Mutating a nanobody against a phosphatase-like domain

The target is the beta-lactamase hydrolase-like protein phosphatase-like domain-containing protein from Hyphomicrobiales.

Target sequence: MEIRSVNEDFAVAGQIAPGNVAEIASAGFKSIVCNRPDTEDGAVPHDAVEEAARAAGLEFRFLPVVSGAITQEDVKGMAAILGELPHPVLAYCRSGTRCLNLYGLVQQIKG

Starting nanobody, numbered sequentially rather than by an antibody scheme: EVQLLESGGGEVQPGGSLRLSCAASGFTISHYFMSWYRQAPGKQREWVSTIGPAGEILYAESVKGRFTISRDNAKNTLYLQMSSLRAEDTAVYYCATFGTKEGAPFPEPLNYWGQGTLVTVKP

Predicted starting complex, target first:
Amino acid sequence: MEIRSVNEDFAVAGQIAPGNVAEIASAGFKSIVCNRPDTEDGAVPHDAVEEAARAAGLEFRFLPVVSGAITQEDVKGMAAILGELPHPVLAYCRSGTRCLNLYGLVQQIKG
Amino acid sequence: EVQLLESGGGEVQPGGSLRLSCAASGFTISHYFMSWYRQAPGKQREWVSTIGPAGEILYAESVKGRFTISRDNAKNTLYLQMSSLRAEDTAVYYCATFGTKEGAPFPEPLNYWGQGTLVTVKP
């Protein structure tokens, strides 16, 4: 599993499985966000990852973002989630690109 | 070499319309998030609108319903159609890029800015 740091508070990854959560916790992350809809081909259901995250003592949020359709509500929702969660946060989607772009939009519209 | 060149600014009466263009060279704009920003005198630069590689479109609340972002991939040009202009829209408008298209492995962000085009809405 490859984790790419954006800054000290935020990193992104591609699709993860429940078995990856122990590694994420050991790396010092406090929270996980799933940005991938469960209906997407190849998605691991977020519930399975959430269950593993809770067992490892991590916070978890599900904010599905449709590929190619990031909305202003998605950006607003992500900003709220990042303000609530303990840091550092790992966000994942198919490849991490959607998560990175969503984070960039959160930072840009805050000014 | 990457270049972004804004044009189409000018003076306009309140309620008027302008269309800004941003001609890009050195990269393919349809592969990136393309944004418009503006900076009024004495203020910080603020985000206006973004169009993403898959056609994602976002607007700042202050311009929603009045401004339309679009692009012409064949001309490699980004547009901002502005209507119902107000005095508070007076600013230098910049185009910029960031991010990458969905599905690419973590490519480096492209972070380039144009030189700007002045829009003045008369009082």
């Amino acid at each position: 599993m490859e984790i790419r740091s954006v800054n000290e508070d935020f990193a992104v990854a591609g699709q993860i499985a429940p078995g990856n959560v122990a590694e994420i916790a050991s790396a010092g992350f406090k929270s996980i966000v799933c940005n991938r809809p469960d209906t997407e081909d190849g998605a691991v259901p977020h519930d399975a990852v959430e269950e593993a995250a809770r067992a490892a003592g991590l916070e978890f949020r599900f904010l599905p973002v449709v590929s190619g359709a990031i909305t202003q509500e998605d950006v607003k929702g992500m900003a709220a989630i990042l303000g609530e969660l303990p840091h550092p946060v790992l966000a994942y989607c198919r490849s991490g690109t959607r998560c990175l772009n969503l984070y960039g939009l959160v930072q840009q519209i805050k000014g | 070499e990457v270049q972004l060149l804004e044009s189409g600014g000018g003076e306009v009466q309140p309620g008027g319309s302008l269309r800004l263009s941003c001609a890009a060279s050195g990269f393919t704009i349809s592969h990136y998030f393309m944004s418009w920003y503006r900076q009024a005198p004495g203020k910080q630069r603020e985000w206006v609108s973004t169009i993403g590689p898959a056609g994602e479109i976002l607007y700042a609340e202050s311009v929603k319903g009045r401004f339309t972002i679009s692009r012409d991939n064949a001309k490699n040009t980004l547009y901002l159609q502005m209507s119902s202009l107000r005095a508070e829209d007076t600013a230098v408008y910049y185009c910029a890029t960031f991010g990458t298209k969905e599905g690419a492995p973590f490519p480096e962000p492209l972070n380039y800015w144009g030189q700007g085009t002045l829009v003045t809405v008369k009082p």

Nothing here is measured in a laboratory: all structures and binding effects are computed predictions.

What is the predicted effect of the binder mutation T100Q on binding? Neutral. Threonine and glutamine at this CDR3 position both hydrogen-bond through their backbone to the target's N101. That bond needs no particular side chain, which may explain the tie. The starting design remains the baseline, the best version so far.

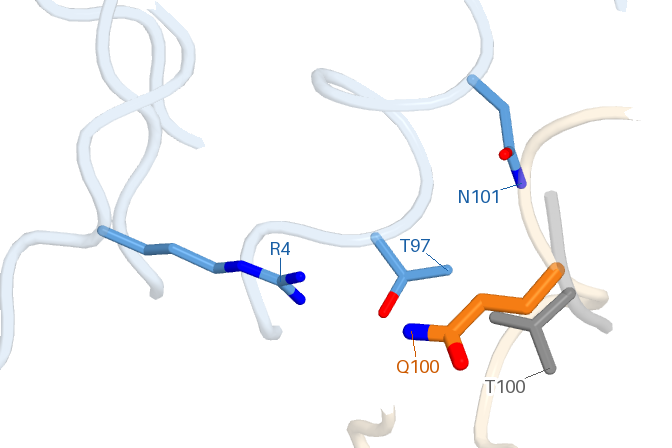
T100Q near target residues R4, T97 and N101, with the old side chain gray, the new one orange and the target's residues blue. Throughout, dashed lines are the polar contacts of just the one model drawn; the text goes by what most predictions agree on, which may be fewer bonds.

Compared with the baseline, does T100Y improve binding? Yes, predicted binding improves. Tyrosine keeps the backbone bond to the target's N101 and also rests against its helical neighbor L100. Covering that leucine with a ring is the likely benefit, and T100Y is carried forward.

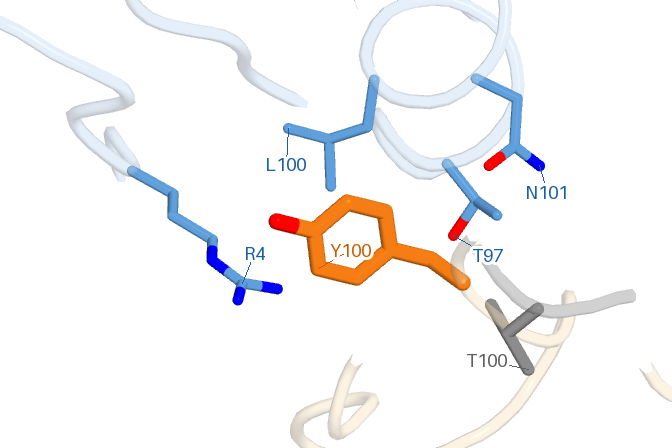
T100Y beside target residues R4, T97, L100 and N101.

Does Y100F compromise binding? No, modelled binding is intact. Phenylalanine still lies against the target's L100, although the backbone bond to N101 goes, as does a salt bridge from binder E61 to target K76. The ring seems to matter more than its hydroxyl. The baseline keeps Y100.

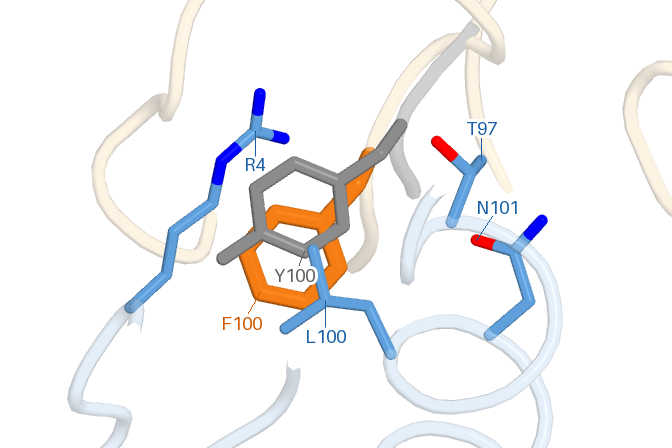
Y100F beside target residues R4, T97, L100 and N101.

Imagine a binder that differs from the baseline only by A54G and K101P. How would its affinity compare? It is predicted to be much higher. In CDR2, A54 leans on the target's loop residue G68, which glycine only grazes. In CDR3, lysine and proline alike hardly reach the target's T97, while binder F106 gains contact with target E2. Glycine's freedom or proline's rigidity may help a loop settle, but neither mutation is tested alone. Both join the baseline.

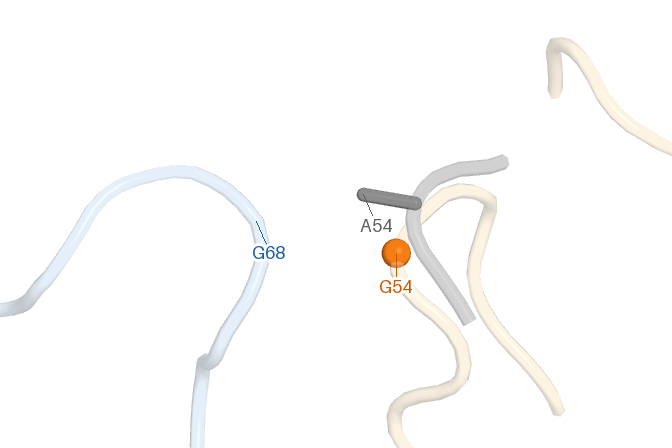
A54G next to target residue G68.

What is the binding outcome of L58S? A large predicted reduction. L58 in CDR2 sits against the target's Q72 and V75, and the serine variant cannot be placed reliably on the target. A small polar side chain probably cannot replace leucine's nonpolar surface, so L58 stays.

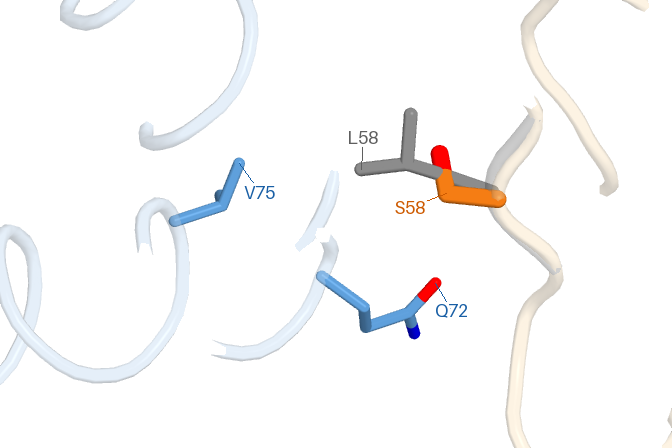
L58S laid onto the baseline's pose, with target residues Q72 and V75.

Is the F33N variant a weaker or stronger partner for the target? Much weaker, the prediction suggests. F33 in CDR1 covers N101 and L105, one turn apart on a target helix. No trustworthy complex emerges with asparagine, plausibly because a short amide cannot span that surface. F33 is retained.

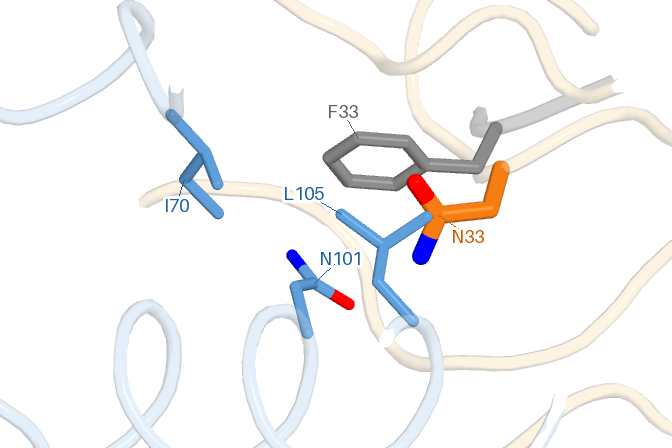
F33N with target residues I70, N101 and L105.

What effect is F33T expected to have on binding? A strongly negative one. Threonine offers a methyl group but nothing like the broad ring that meets the target's N101 and L105. The binder's placement is again uncertain, so lost packing is only an inference. The baseline stands.

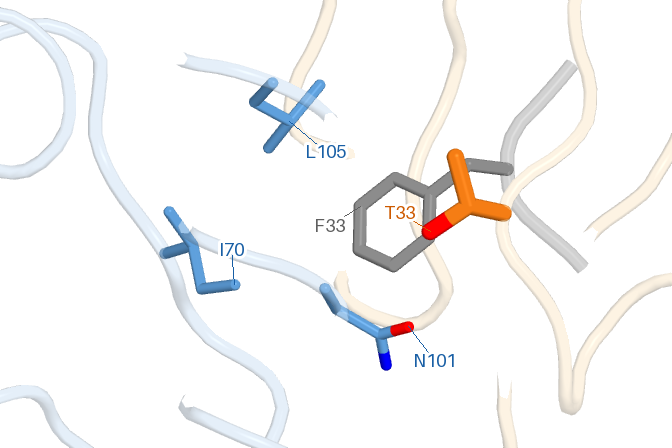
F33T with target residues I70, N101 and L105.

Does the E56D version bind better than the baseline? No, computed binding declines sharply. E56 in CDR2 lies along the target's G68, A69 and I70 and hydrogen-bonds to the backbone of A69. Aspartate keeps only the I70 contact. The charge is the same, so the missing methylene probably costs packing surface and misplaces the carboxylate. The mutation is dropped.

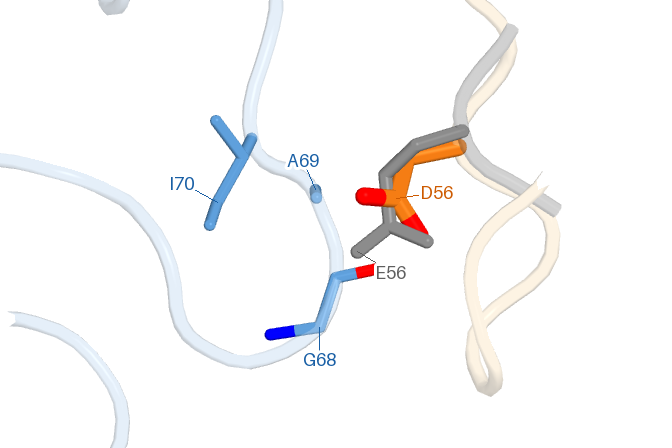
E56D alongside target residues G68, A69 and I70.

Does E102R compromise binding? Yes, predicted binding suffers. E102 in CDR3 forms a salt bridge with the target's R94 and presses against T97. Arginine loses that bridge and merely brushes T97, and the bridge from binder E61 to target K76 also disappears. A positive charge near R94 is probably unwelcome, and E102 stays.

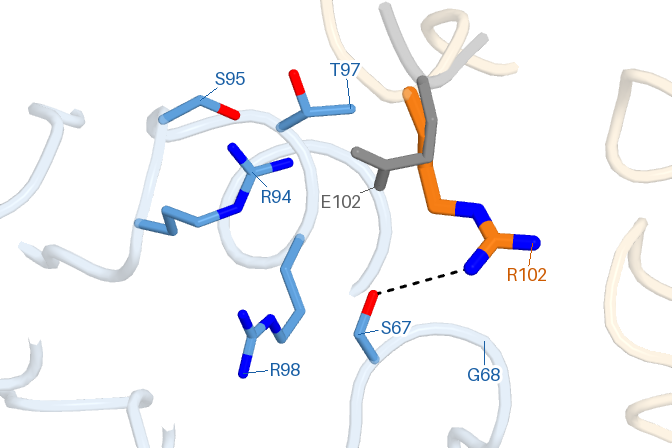
E102R among target residues including R94, T97 and R98.

Suppose only G54S and L58Q separate a variant from the baseline. How would its affinity compare? It is expected to be far lower. The baseline's G54 skims target G68 and its L58 meets target Q72 and V75, but the variant has no dependable binding geometry. Losing leucine would fit the L58S result, though this round cannot separate the two mutations. Neither is kept.

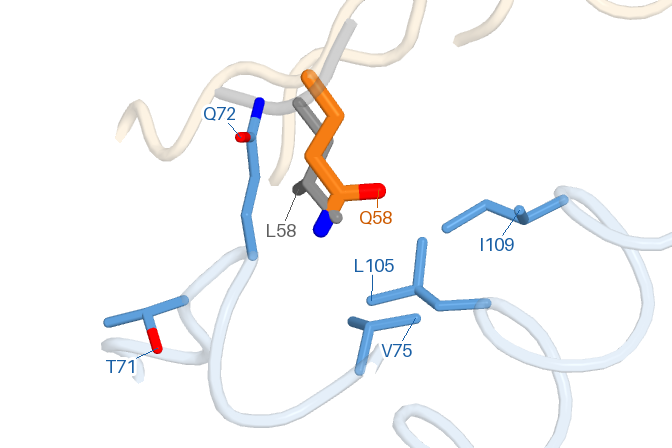
L58Q with target residues T71, Q72, V75, L105 and I109.

What comes of combining I57V and F98L? A large reduction in modelled binding. F98 in CDR3 lies across the target's helical G104, L105 and Q108, whereas leucine just reaches Q108. Position 57 in CDR2 has only a glancing contact with target Q72 either way. Binder F33 gains packing with target I70, and binder E102 a hydrogen bond to target S67, apparently without compensating. The pair is set aside.

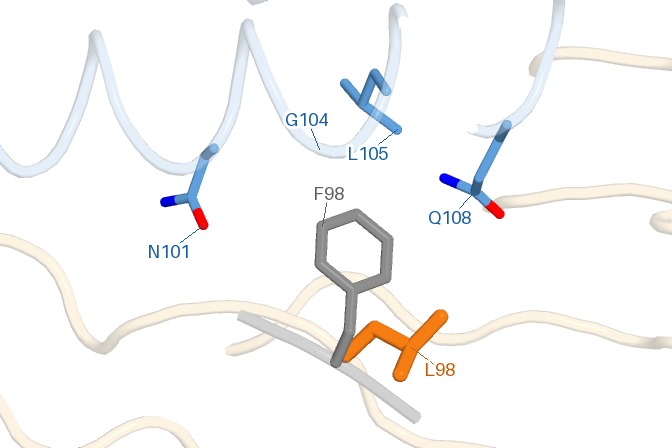
F98L facing target residues N101, G104, L105 and Q108.

Is a variant with L58T and E102Y a weaker or stronger partner? Far weaker, by prediction. It replaces both the leucine that meets target Q72 and V75 and the glutamate that pairs with target R94. Either loss could matter, and with no credible arrangement of the complex, contacts cannot divide the cost. The baseline is unchanged.

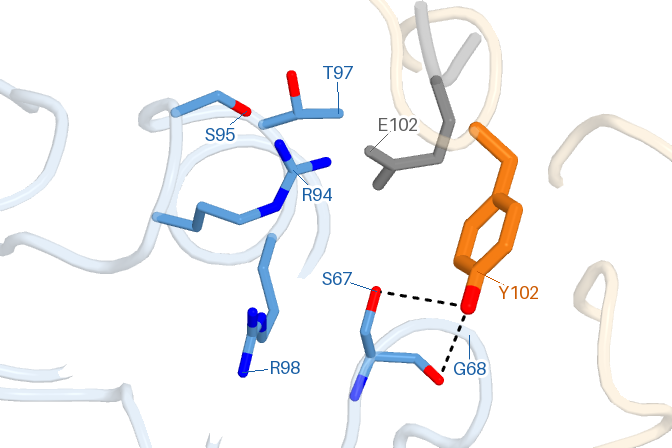
E102Y among target residues including R94, T97 and R98.

Briefly, what is the effect of L58N together with Y100P? Strongly negative for predicted binding. Besides the loss of leucine, proline removes the ring lying on the target's L100 and N101, and it constrains a backbone that hydrogen-bonds to N101. The variant's position on the target is unresolved, so these remain possible causes. Neither mutation is carried forward.

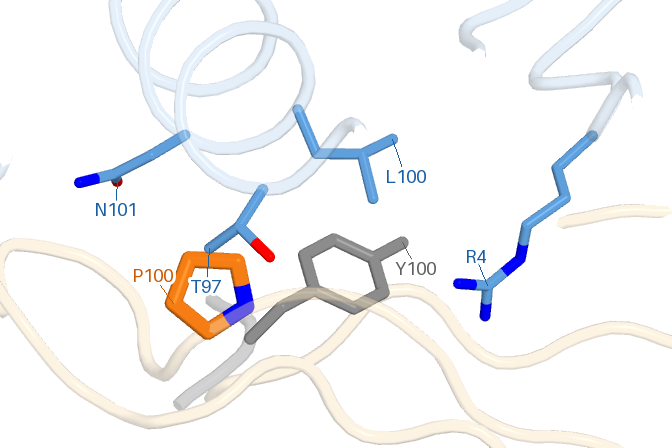
Y100P near target residues R4, T97, L100 and N101.

Does F98L alone improve on the baseline? No, predicted binding declines. Contact with the target's G104, L105 and Q108 again shrinks to a slight touch on Q108. A flat ring probably suits the helix face left open by glycine better than branched leucine does. The drop is smaller than with I57V included, suggesting that valine adds a cost there which the contacts do not explain. F98 stays.

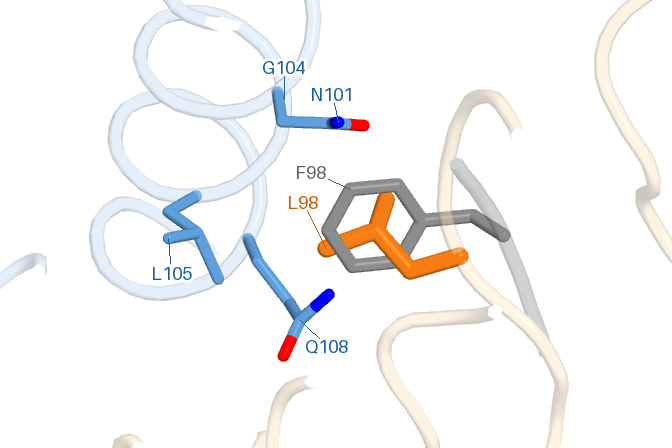
F98L beside target residues N101, G104, L105 and Q108.

Is binding compromised by F33I? Yes, severely, in the prediction. Isoleucine is hydrophobic, yet like asparagine and threonine it yields no convincing complex. The target's N101 and L105 therefore seem to need the size or flatness of a ring as well as its nonpolar character. F33 remains.

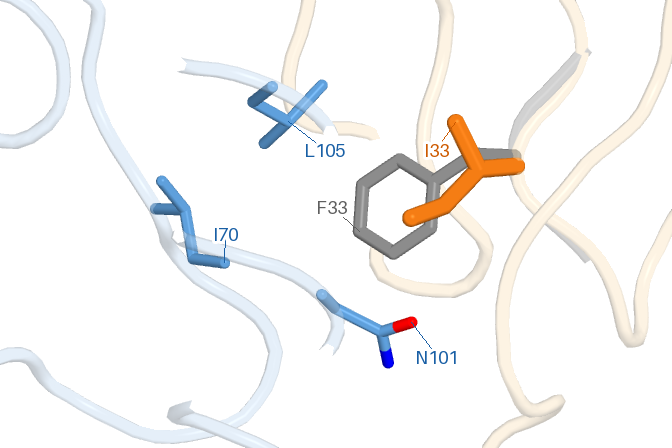
F33I laid onto the baseline's pose, with target residues I70, N101 and L105.

Picture the baseline with only L58N changed. How would its affinity compare? Its computed affinity is far lower. Asparagine is close to leucine in shape, but the contacts with target Q72 and V75 give way to an uncertain placement, which points to polarity as a problem. L58N thus suffices for a large loss, leaving the cost of Y100P in the earlier pair unknown. L58 is kept.

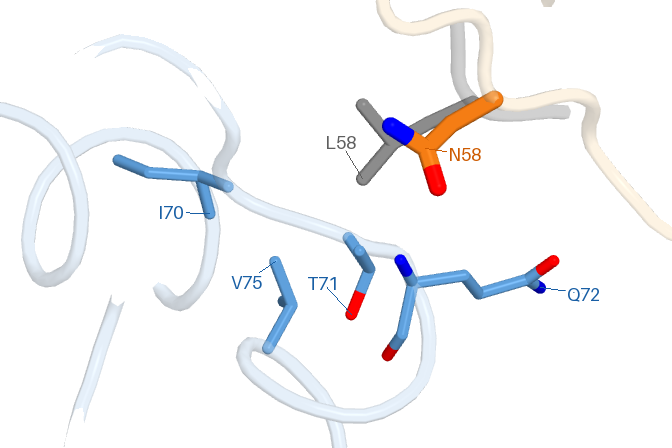
L58N with target residues I70, T71, Q72 and V75.

What is the binding outcome of F98Y with Y100S? A predicted reduction. Y98 still meets the target's G104 and Q108 but loses L105. S100 keeps the backbone bond to target N101 but gives up the packing against L100 and N101. Both positions lose contact, so either may contribute, and neither mutation is adopted.

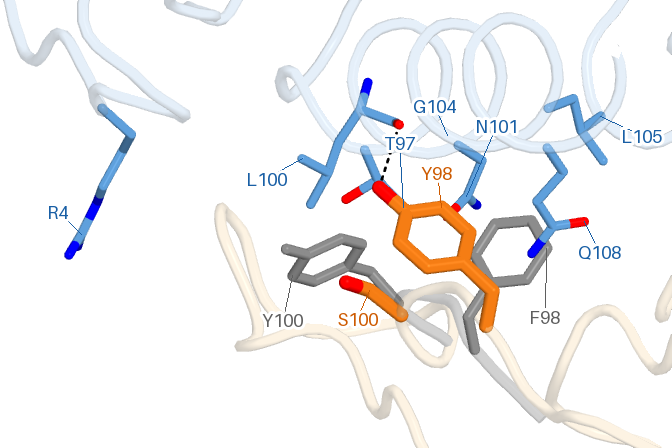
F98Y and Y100S with target residues including L100, N101, G104, L105 and Q108.

Is the E56L variant a weaker or stronger partner? Much stronger, it appears from the prediction. Leucine leaves glutamate's contacts with target G68, A69 and I70 and settles against T71, Q72 and L105. Binder L58 trades target V75 for L105 and I109. Binder Y37 loses its packing with target Q108, and binder Y59 its backbone bond to target Q72. Two leucines gathered around L105 plausibly outweigh these losses, and since similarly sized aspartate fares badly, nonpolar surface seems more important than length. E56L joins the baseline.

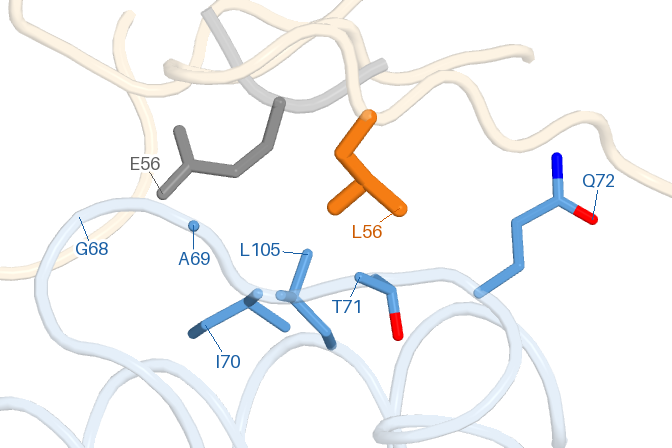
E56L with target residues G68, A69, I70, T71, Q72 and L105.

The best design overall carries A54G, E56L, T100Y and K101P, and is predicted to bind far better than the start, with a confidently modelled interface.

Its sequence is: EVQLLESGGGEVQPGGSLRLSCAASGFTISHYFMSWYRQAPGKQREWVSTIGPGGLILYAESVKGRFTISRDNAKNTLYLQMSSLRAEDTAVYYCATFGYPEGAPFPEPLNYWGQGTLVTVKP

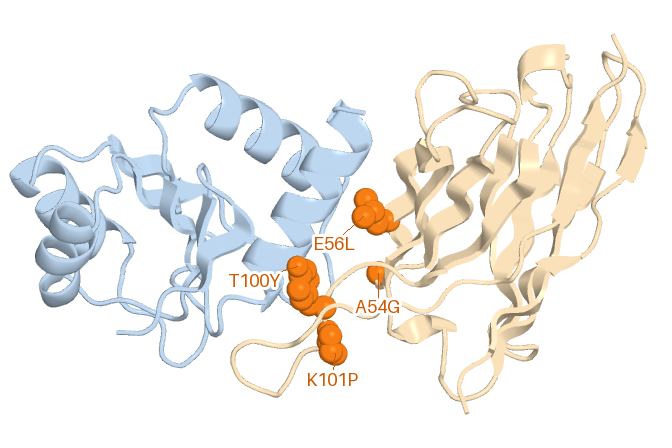
The whole final complex, with the target pale blue, the binder pale orange and side chains that differ from the start as orange spheres.

The predictions favor a binder that covers the target's helix from L100 to I109 with aromatic and aliphatic side chains. They prefer phenylalanine at binder position 33 over target N101 and L105, phenylalanine at 98 over G104, L105 and Q108, and tyrosine or phenylalanine at 100 against L100. Leucines at binder positions 56 and 58 both reach target Q72 and L105. The binder's G54 and P101 are favored as a pair. Glutamate is preferred to arginine at 102, although in the final model it only rests against target T97.

Around this core, binder S35, Y37, W47 and T50 hydrogen-bond to target Q108, while binder F106 and P107 make backbone bonds to target R4, though no round varies these positions. The predictions argue against giving up the rings at 33 and 98, placing polar residues at 58, using aspartate at 56, and bringing a positive charge toward the target's R94.